Designing a nanobody against an anti-sigma factor antagonist

The target is an anti-sigma factor antagonist from the FCB group of bacteria.

Target sequence: MSISTHEKDGVVILEPEGKIMGGPEATELRNRLYELISTDNKKVVIDLSHVEWMNSTGLGILISGMTSLRNNEGELKLANISEKVANLFEITKLDNVFEAYDSADDAVGSFA

Starting nanobody, numbered sequentially along the chain: EVQLVESGGGLVQAGGSLRLSCVASGITIEDGILAWYRQPPGNERDWVATIVQEFPFYADSVKGRFTVSRDNAKNTLYLQMNSLEPEDTATYYCWDVDNRIWGQGTLVTVSS

Co-folded model of the target and the binder:
Amino acid sequence: MSISTHEKDGVVILEPEGKIMGGPEATELRNRLYELISTDNKKVVIDLSHVEWMNSTGLGILISGMTSLRNNEGELKLANISEKVANLFEITKLDNVFEAYDSADDAVGSFA
Amino acid sequence: EVQLVESGGGLVQAGGSLRLSCVASGITIEDGILAWYRQPPGNERDWVATIVQEFPFYADSVKGRFTVSRDNAKNTLYLQMNSLEPEDTATYYCWDVDNRIWGQGTLVTVSS
Repeated sequence: MSISTHEKDGVVILEPEGKIMGGPEATELRNRLYELISTDNKKVVIDLSHVEWMNSTGLGILISGMTSLRNNEGELKLANISEKVANLFEITKLDNVFEAYDSADDAVGSFA
Repeated sequence: EVQLVESGGGLVQAGGSLRLSCVASGITIEDGILAWYRQPPGNERDWVATIVQEFPFYADSVKGRFTVSRDNAKNTLYLQMNSLEPEDTATYYCWDVDNRIWGQGTLVTVSS
């Protein structure tokens, strides 16, 4: 439970930190997403403002979470993507896979 | 010392099938971000497919006809190409995004 989590307007916002690369940060994010999906949360935003980098493990977690939420009539949206993470999406051709917003408030508003 | 080696290219009639292989050495490709690109004669390299964990993504031009997969035990990336058309003629390259390594390419020629 080291990932900061809060709720706004029925949307759960996760605030992971650091590098999401298969270490403790990745494990915590994976477990928290699993818990949210298991408890029927349908509207999830991942605020990436404090995420320095991610690799294939991080992307896999996001894709898996997005897929699971969509299968349960929900959605995963991203906020505050750094230039480095945005470049990762571009070089992997995943830039059109996720809904991404400049701020967590914008992402929360998009569920309305 | 790190290499990706493609194979399986050749001459095939339109409507035919080929399976390309990309064997990695000096690195482990398990759970990585891997992609196939192709370079038609006289043109730039075009993206074909990406696989992140078990999640494949495809260019519109090949969706439904090509399948990307990997075998972690063999450290090998595959591209199954079905319903080939002359426009698929190109040198096909595998790409390891995390390690920023290209293979040497394998030529596919599709005759009408």

All structures here are computed, and every statement about binding rests on a predicted score for the interface rather than on a measurement.

The first candidate changes the starting design, our initial template, by T50S in CDR2. Predicted affinity is lower. The binder's T50 forms a hydrogen bond to the backbone of target T92, whereas serine only grazes that residue. Serine keeps the hydroxyl, so the missing methyl group may help fill the space or orient the side chain. The binder's Q53 gains a hydrogen bond to target S56, but the candidate is still set aside.

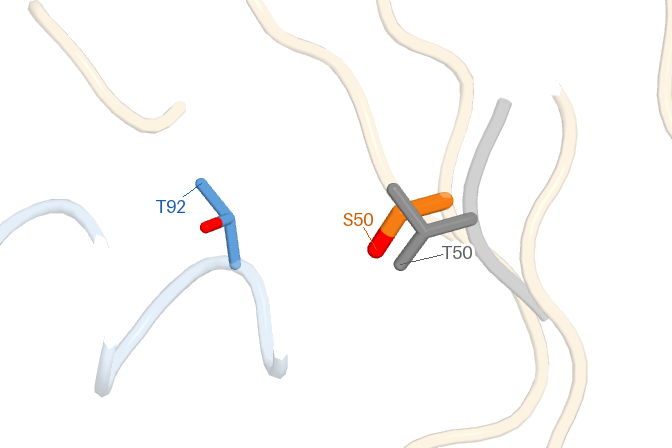
T50S beside target T92, with the old side chain in gray, the new one in orange and the target in blue. In every panel, a dashed line is a polar contact in that particular model; the text goes by what most predictions agree on, which may be fewer bonds.

The next candidate carries D98E in CDR3, and computed binding is essentially unchanged. Both acids sit at the fringe of target N55 and S56, so the extra length finds no new partner. The bond from binder Q53 to target S56 appears again without evident benefit, and the template stays.

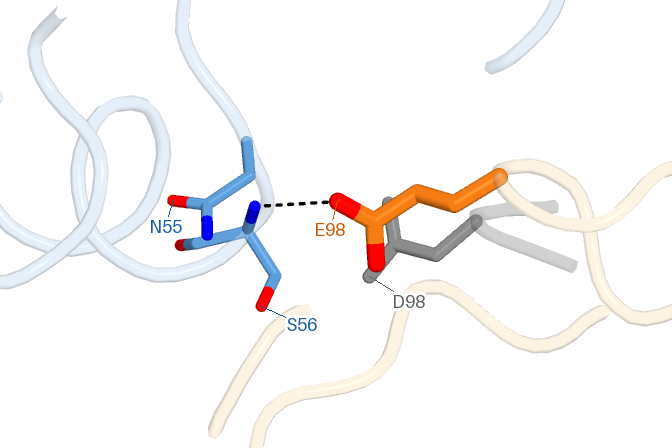
D98E near target N55 and S56.

F55L and F57S are made together in CDR2. This candidate is far inferior by the score. In the template, binder F55 lies against I63 and S64 of a target helix, while binder F57 meets target I63, L94 and V97. The candidate cannot be placed reliably on the target. Removing both rings probably strips too much cover from this largely hydrophobic patch, though the loss cannot be divided between them.

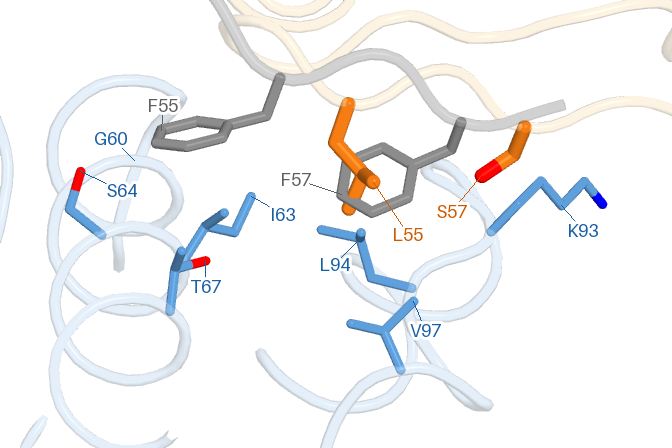
F55L and F57S, with target residues including I63, S64, L94 and V97.

With V52E and Q53S, also in CDR2, predicted affinity is much lower. The binder's V52 rests on target L59 and I63, while its Q53 only brushes target S56, T57 and G60. No dependable binding arrangement emerges for the candidate. Burying a carboxylate against two aliphatic side chains is a likely cause, but the serine may contribute.

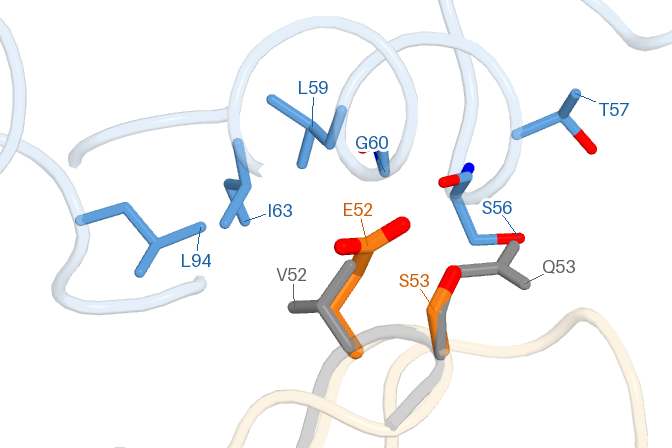
V52E and Q53S laid onto the template's pose, near target S56, T57, L59, G60 and I63.

Combining I29V and D31E in CDR1 leaves computed binding about where it was. Binder position 29 has no lasting contact with the target as either residue. Position 31 bonds to target S56 through its backbone, which glutamate supplies just as aspartate does. Neither change is kept.

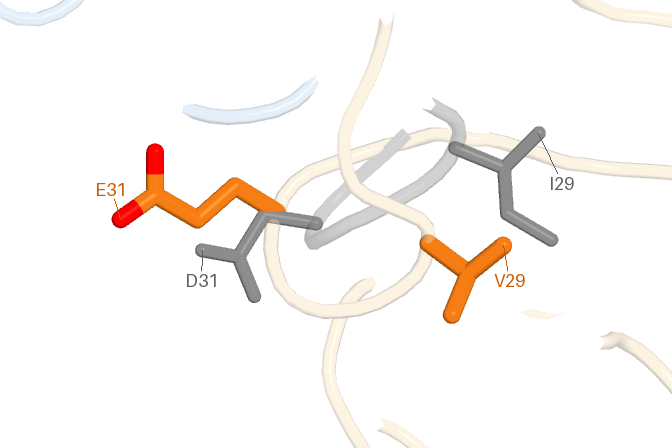
I29V and D31E, with no target residue close enough to be drawn.

The pair T50V and F57Q is roughly level with the template by the score. Valine gives up the hydrogen bond to target T92 but nestles against T92 and K93. Glutamine leaves target I63, L94 and V97 and lies along K93 instead, and binder Q53 again bonds to target S56. The new contacts may offset the lost ones. Neither the hydroxyl at binder position 50 nor the ring at 57 is therefore indispensable in this combination, but the template is retained.

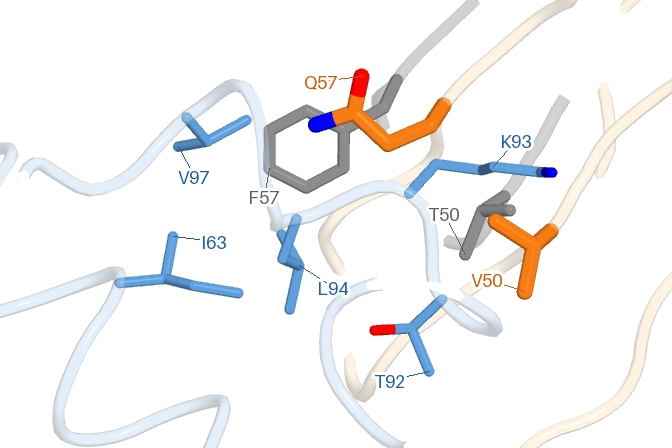
T50V and F57Q with target I63, T92, K93, L94 and V97.

Next comes D98M, and predicted affinity is higher. Where aspartate only skirts target N55 and S56, methionine settles against target W53 and L88. Its flexible, nonpolar chain suits an aromatic ring and a leucine, which plausibly explains why it helps when glutamate does not. Binder F55 also gains contact with target G60, and binder Q53 bonds to target S56, although that bond has already appeared without an improvement. This candidate becomes the template.

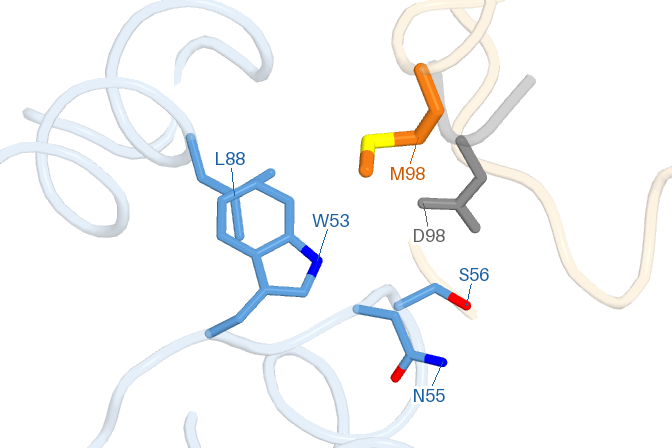
D98M among target W53, N55, S56 and L88.

R100E, in CDR3, is computed to be unfavorable. The binder's arginine makes only glancing contact with target N87 and I91, and glutamate makes no persistent contact. So small a loss hardly explains the result. The reversal of charge or an effect on the loop may matter, and R100 is retained.

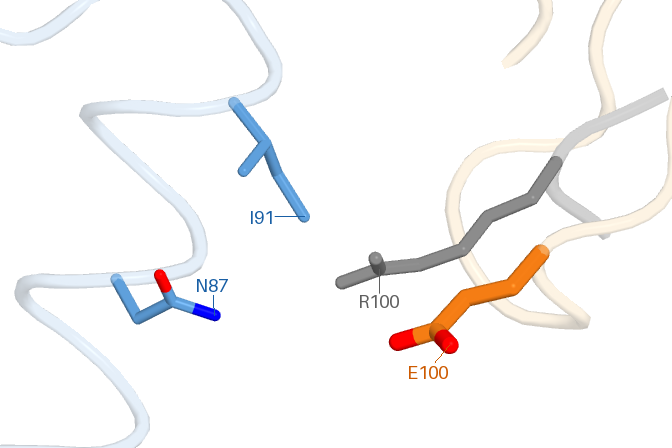
R100E near target N87 and I91.

With F55Y alone, predicted affinity is about the same. Tyrosine covers target G60, I63 and S64 just as phenylalanine does. The ring seems to do the work, with the added hydroxyl merely tolerated, and the template stays.

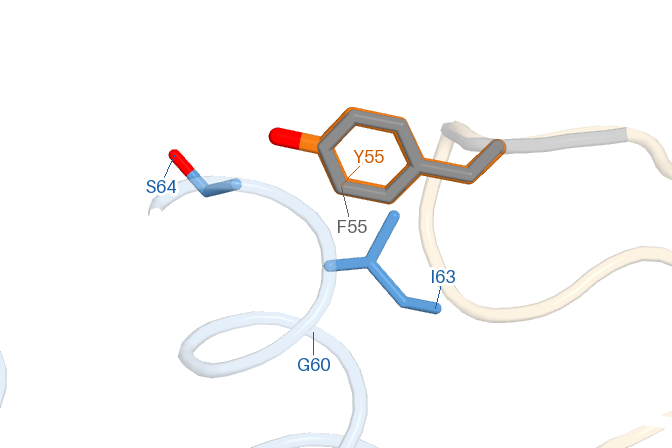
F55Y against target G60, I63 and S64.

Pairing D31K with F55Y makes no clear difference to computed binding. Lysine preserves the backbone hydrogen bond to target S56 despite its opposite charge. The tyrosine now bonds to target S64 and still touches I63, but it leaves G60, and binder V97 loses contact with target T92. These small gains and losses may cancel, and the pair is not adopted.

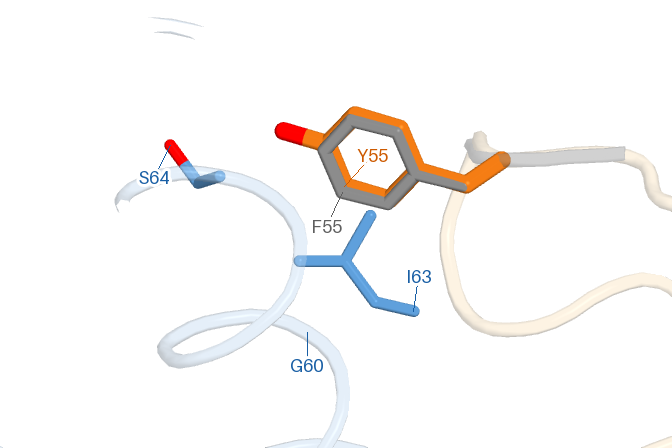
F55Y, from the candidate that also carries D31K, with target G60, I63 and S64.

When M98W is introduced, computed binding goes down. Tryptophan keeps methionine's contacts with target W53 and L88 and extends to target M54 and N55. The contacts alone do not account for the decline, but a rigid, bulky ring may fit less comfortably than a chain that can bend. Touching more of the target is no guarantee of improvement, and methionine stays.

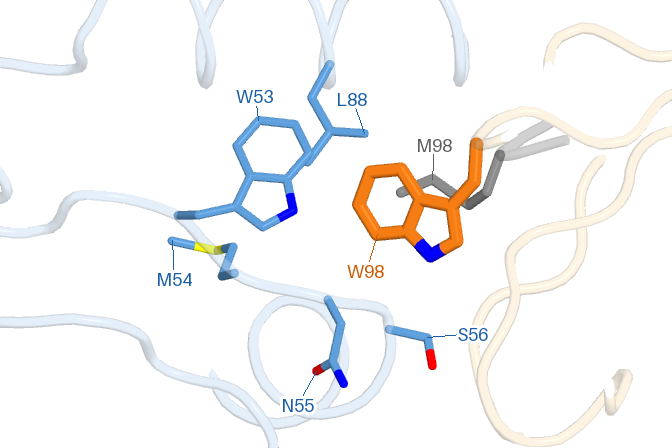
M98W with target W53, M54, N55, S56 and L88.

The F55T candidate is inferior by the score. Phenylalanine spans target G60, I63 and S64, while threonine reaches only I63. Glycine leaves an open stretch of helix surface that a flat ring can cover and a short, branched side chain apparently cannot. Together with the tyrosine result, this argues for an aromatic residue at binder position 55.

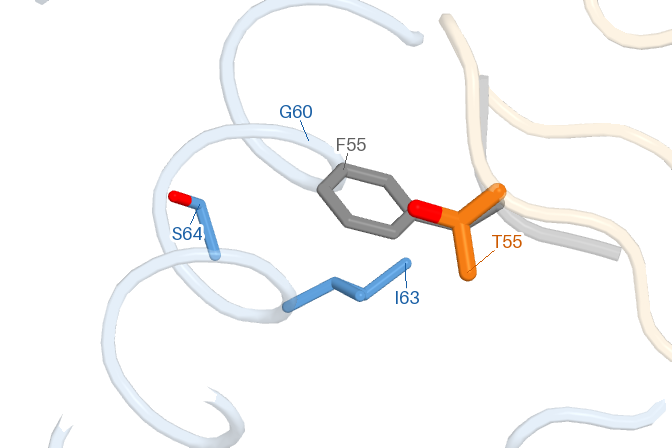
F55T beside target G60, I63 and S64.

For V52T with F55D, predicted affinity is far lower. In the template, binder V52 contacts target S56, L59 and I63, and binder F55 covers the adjoining helix surface. The prediction finds no convincing placement for the candidate. Both changes bring polar groups to the hydrophobic area around target I63, where shedding water would be costly. Removing the ring is already known to be unfavorable in the model, so V52T cannot be judged separately.

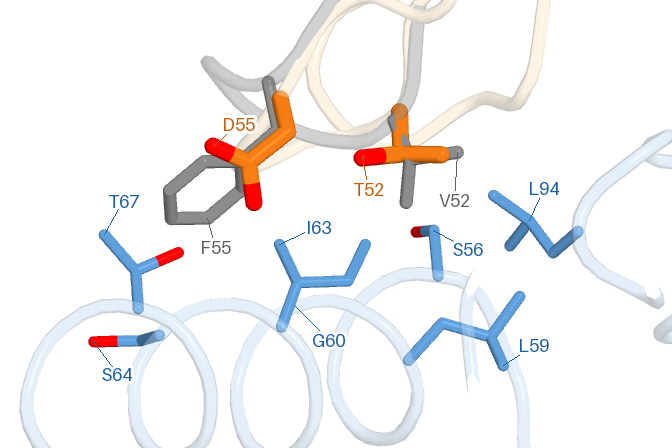
V52T and F55D laid onto the template's pose, near target S56, L59, G60, I63 and S64.

T28N in CDR1 is neutral by the score. Neither threonine nor asparagine holds a contact with the target, so exchanging these small polar residues has little to affect. The template is unchanged.

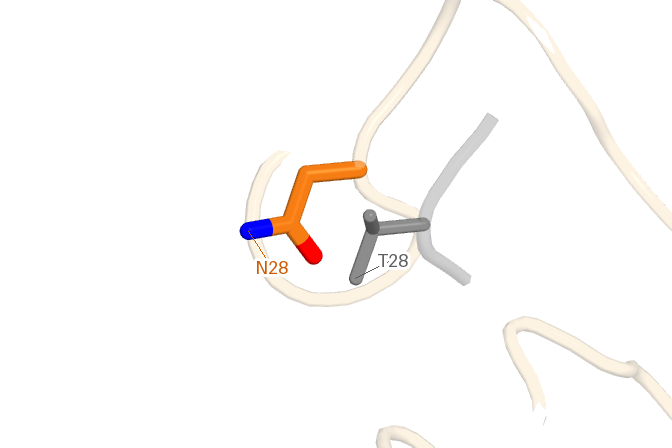
T28N, with no target residue near enough to be drawn.

A candidate with T50S and F57E is computed to be strongly unfavorable. The template's hydrogen bond to target T92 and its ring against target I63, L94 and V97 give way to a complex too uncertain to interpret. T50S alone lowered predicted affinity on the earlier template, and a negative charge beside the hydrophobic patch may add to the damage. The contrast with T50V and F57Q suggests that tolerance at binder position 57 depends on both the replacement and its neighbor at 50.

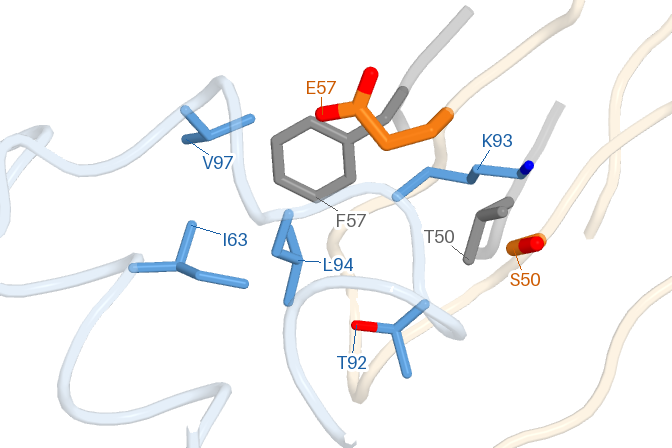
T50S and F57E with target I63, T92, K93, L94 and V97.

E54G and F55Y are combined in CDR2, and computed binding goes up. Binder position 54 has no stable target contact before or after. Tyrosine lies against target I63 and S64 and forms a hydrogen bond to S64, while target G60 is now touched by binder Q53 instead. Since F55Y alone was neutral on this template, the gain points to E54G or to the two acting together. Glycine may let the loop settle differently, or removing the charge may help. Both changes enter the template.

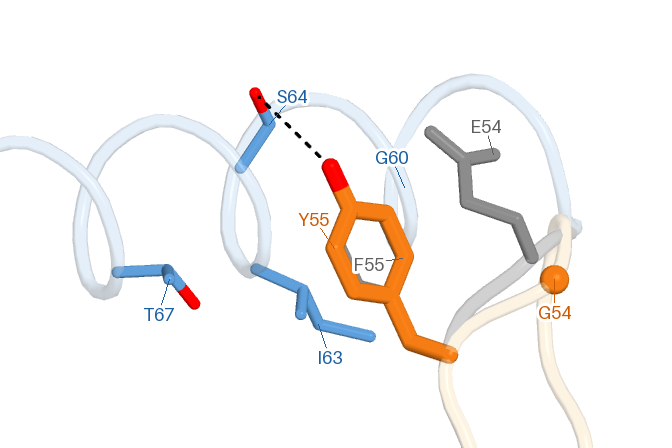
E54G and F55Y, with target G60, I63, S64 and T67.

The change I33L in CDR1 gives a much lower predicted affinity. Isoleucine sits against target S56 and T92, and leucine keeps these contacts while adding target L59. The contacts do not explain so large a drop. The two residues have the same size but branch at different carbons, so the shape of the side chain or its support of the loop may be critical. I33 remains.

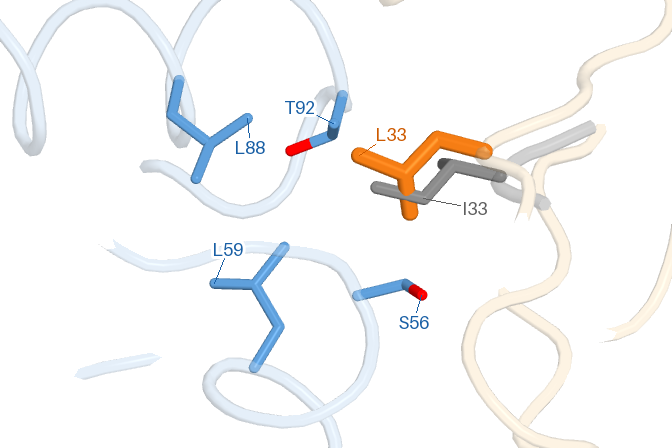
I33L among target S56, L59, L88 and T92.

With D31Q, computed binding holds steady. The backbone hydrogen bond to target S56 persists, as it does with glutamate and lysine, and binder Q53 loses a contact with target T57 at no apparent cost. The side chain at binder position 31 seems to matter little, and the template keeps its aspartate.

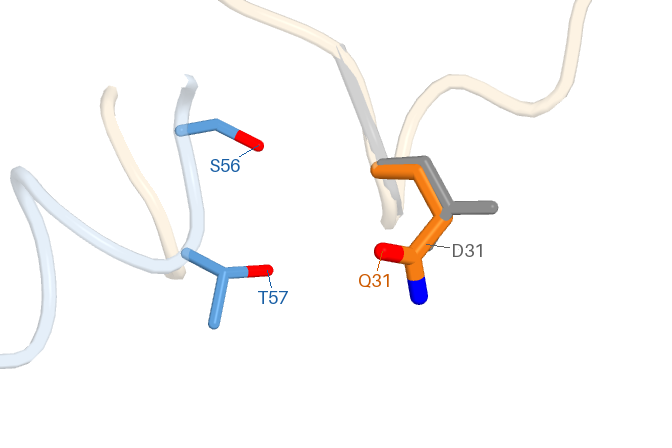
D31Q near target S56 and T57.

The G32A candidate, changed in CDR1, is superior by the score. Glycine only brushes target S56, alanine has no consistent target contact, and binder Q53 again loses target T57, so direct contacts offer no explanation. Alanine restricts the backbone more than glycine does and may steady the loop between binder D31 and I33, both of which touch the target. The change is kept.

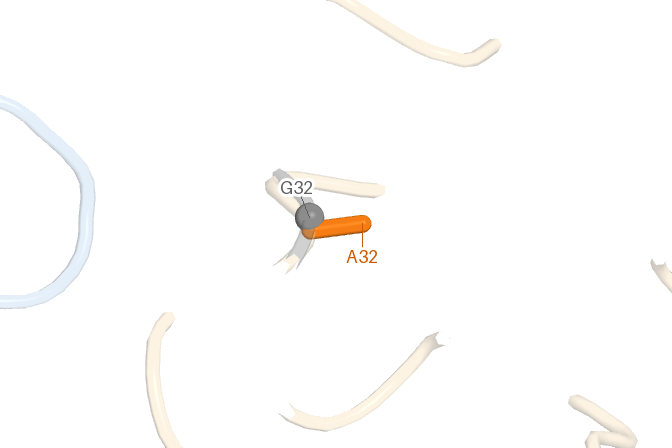
G32A, with no target residue within drawing range.

This last template is the best design of the series. It carries G32A, E54G, F55Y and D98M, its interface is predicted with confidence, and it is far superior to the starting nanobody by the score.

Final sequence: EVQLVESGGGLVQAGGSLRLSCVASGITIEDAILAWYRQPPGNERDWVATIVQGYPFYADSVKGRFTVSRDNAKNTLYLQMNSLEPEDTATYYCWDVMNRIWGQGTLVTVSS

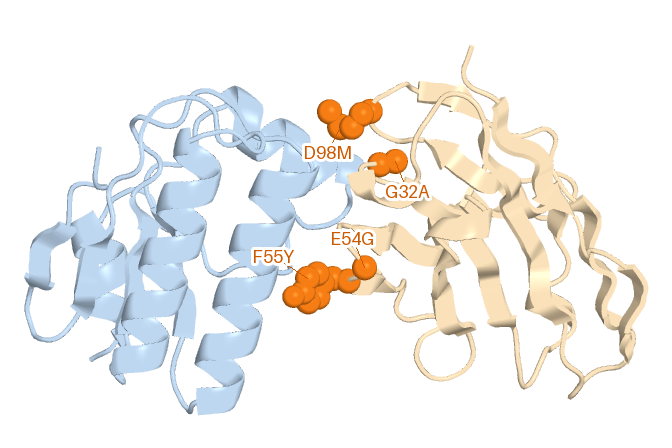
The final complex, with the target in pale blue, the binder in pale orange and the side chains that differ from the start as orange spheres.

The predictions favor a binder that covers the target's hydrophobic surface with side chains of the right shape. Around target L59, I63, L94 and V97, this means valine at binder position 52, an aromatic ring at 55 and phenylalanine at 57, although glutamine at 57 is tolerated alongside valine at 50. Target W53 and L88 are best served, among the residues tried, by methionine at binder position 98. Binder I33 fits against target S56 and T92, binder V97 meets target I91 and T92, and framework W47 lies along target K93, though the last two binder positions were never varied.

Hydrogen bonds complete the modelled interface: the backbone of binder D31 and binder Q53 both engage target S56, and binder T50 engages the backbone of target T92. The bond from binder Y55 to target S64 comes and goes and is not seen in the final design. Away from direct contact, the predictions favor alanine at binder position 32 and glycine at 54 in company with Y55, while positions 28, 29 and 31 accept the replacements tried.

On the binder, the predictions disfavor leucine at 33, serine at 50, threonine at 55, tryptophan at 98 and glutamate at 100. They also weigh heavily against the paired changes that remove both CDR2 rings or place an acid at 52, 55 or 57, facing the hydrophobic patch around target I63.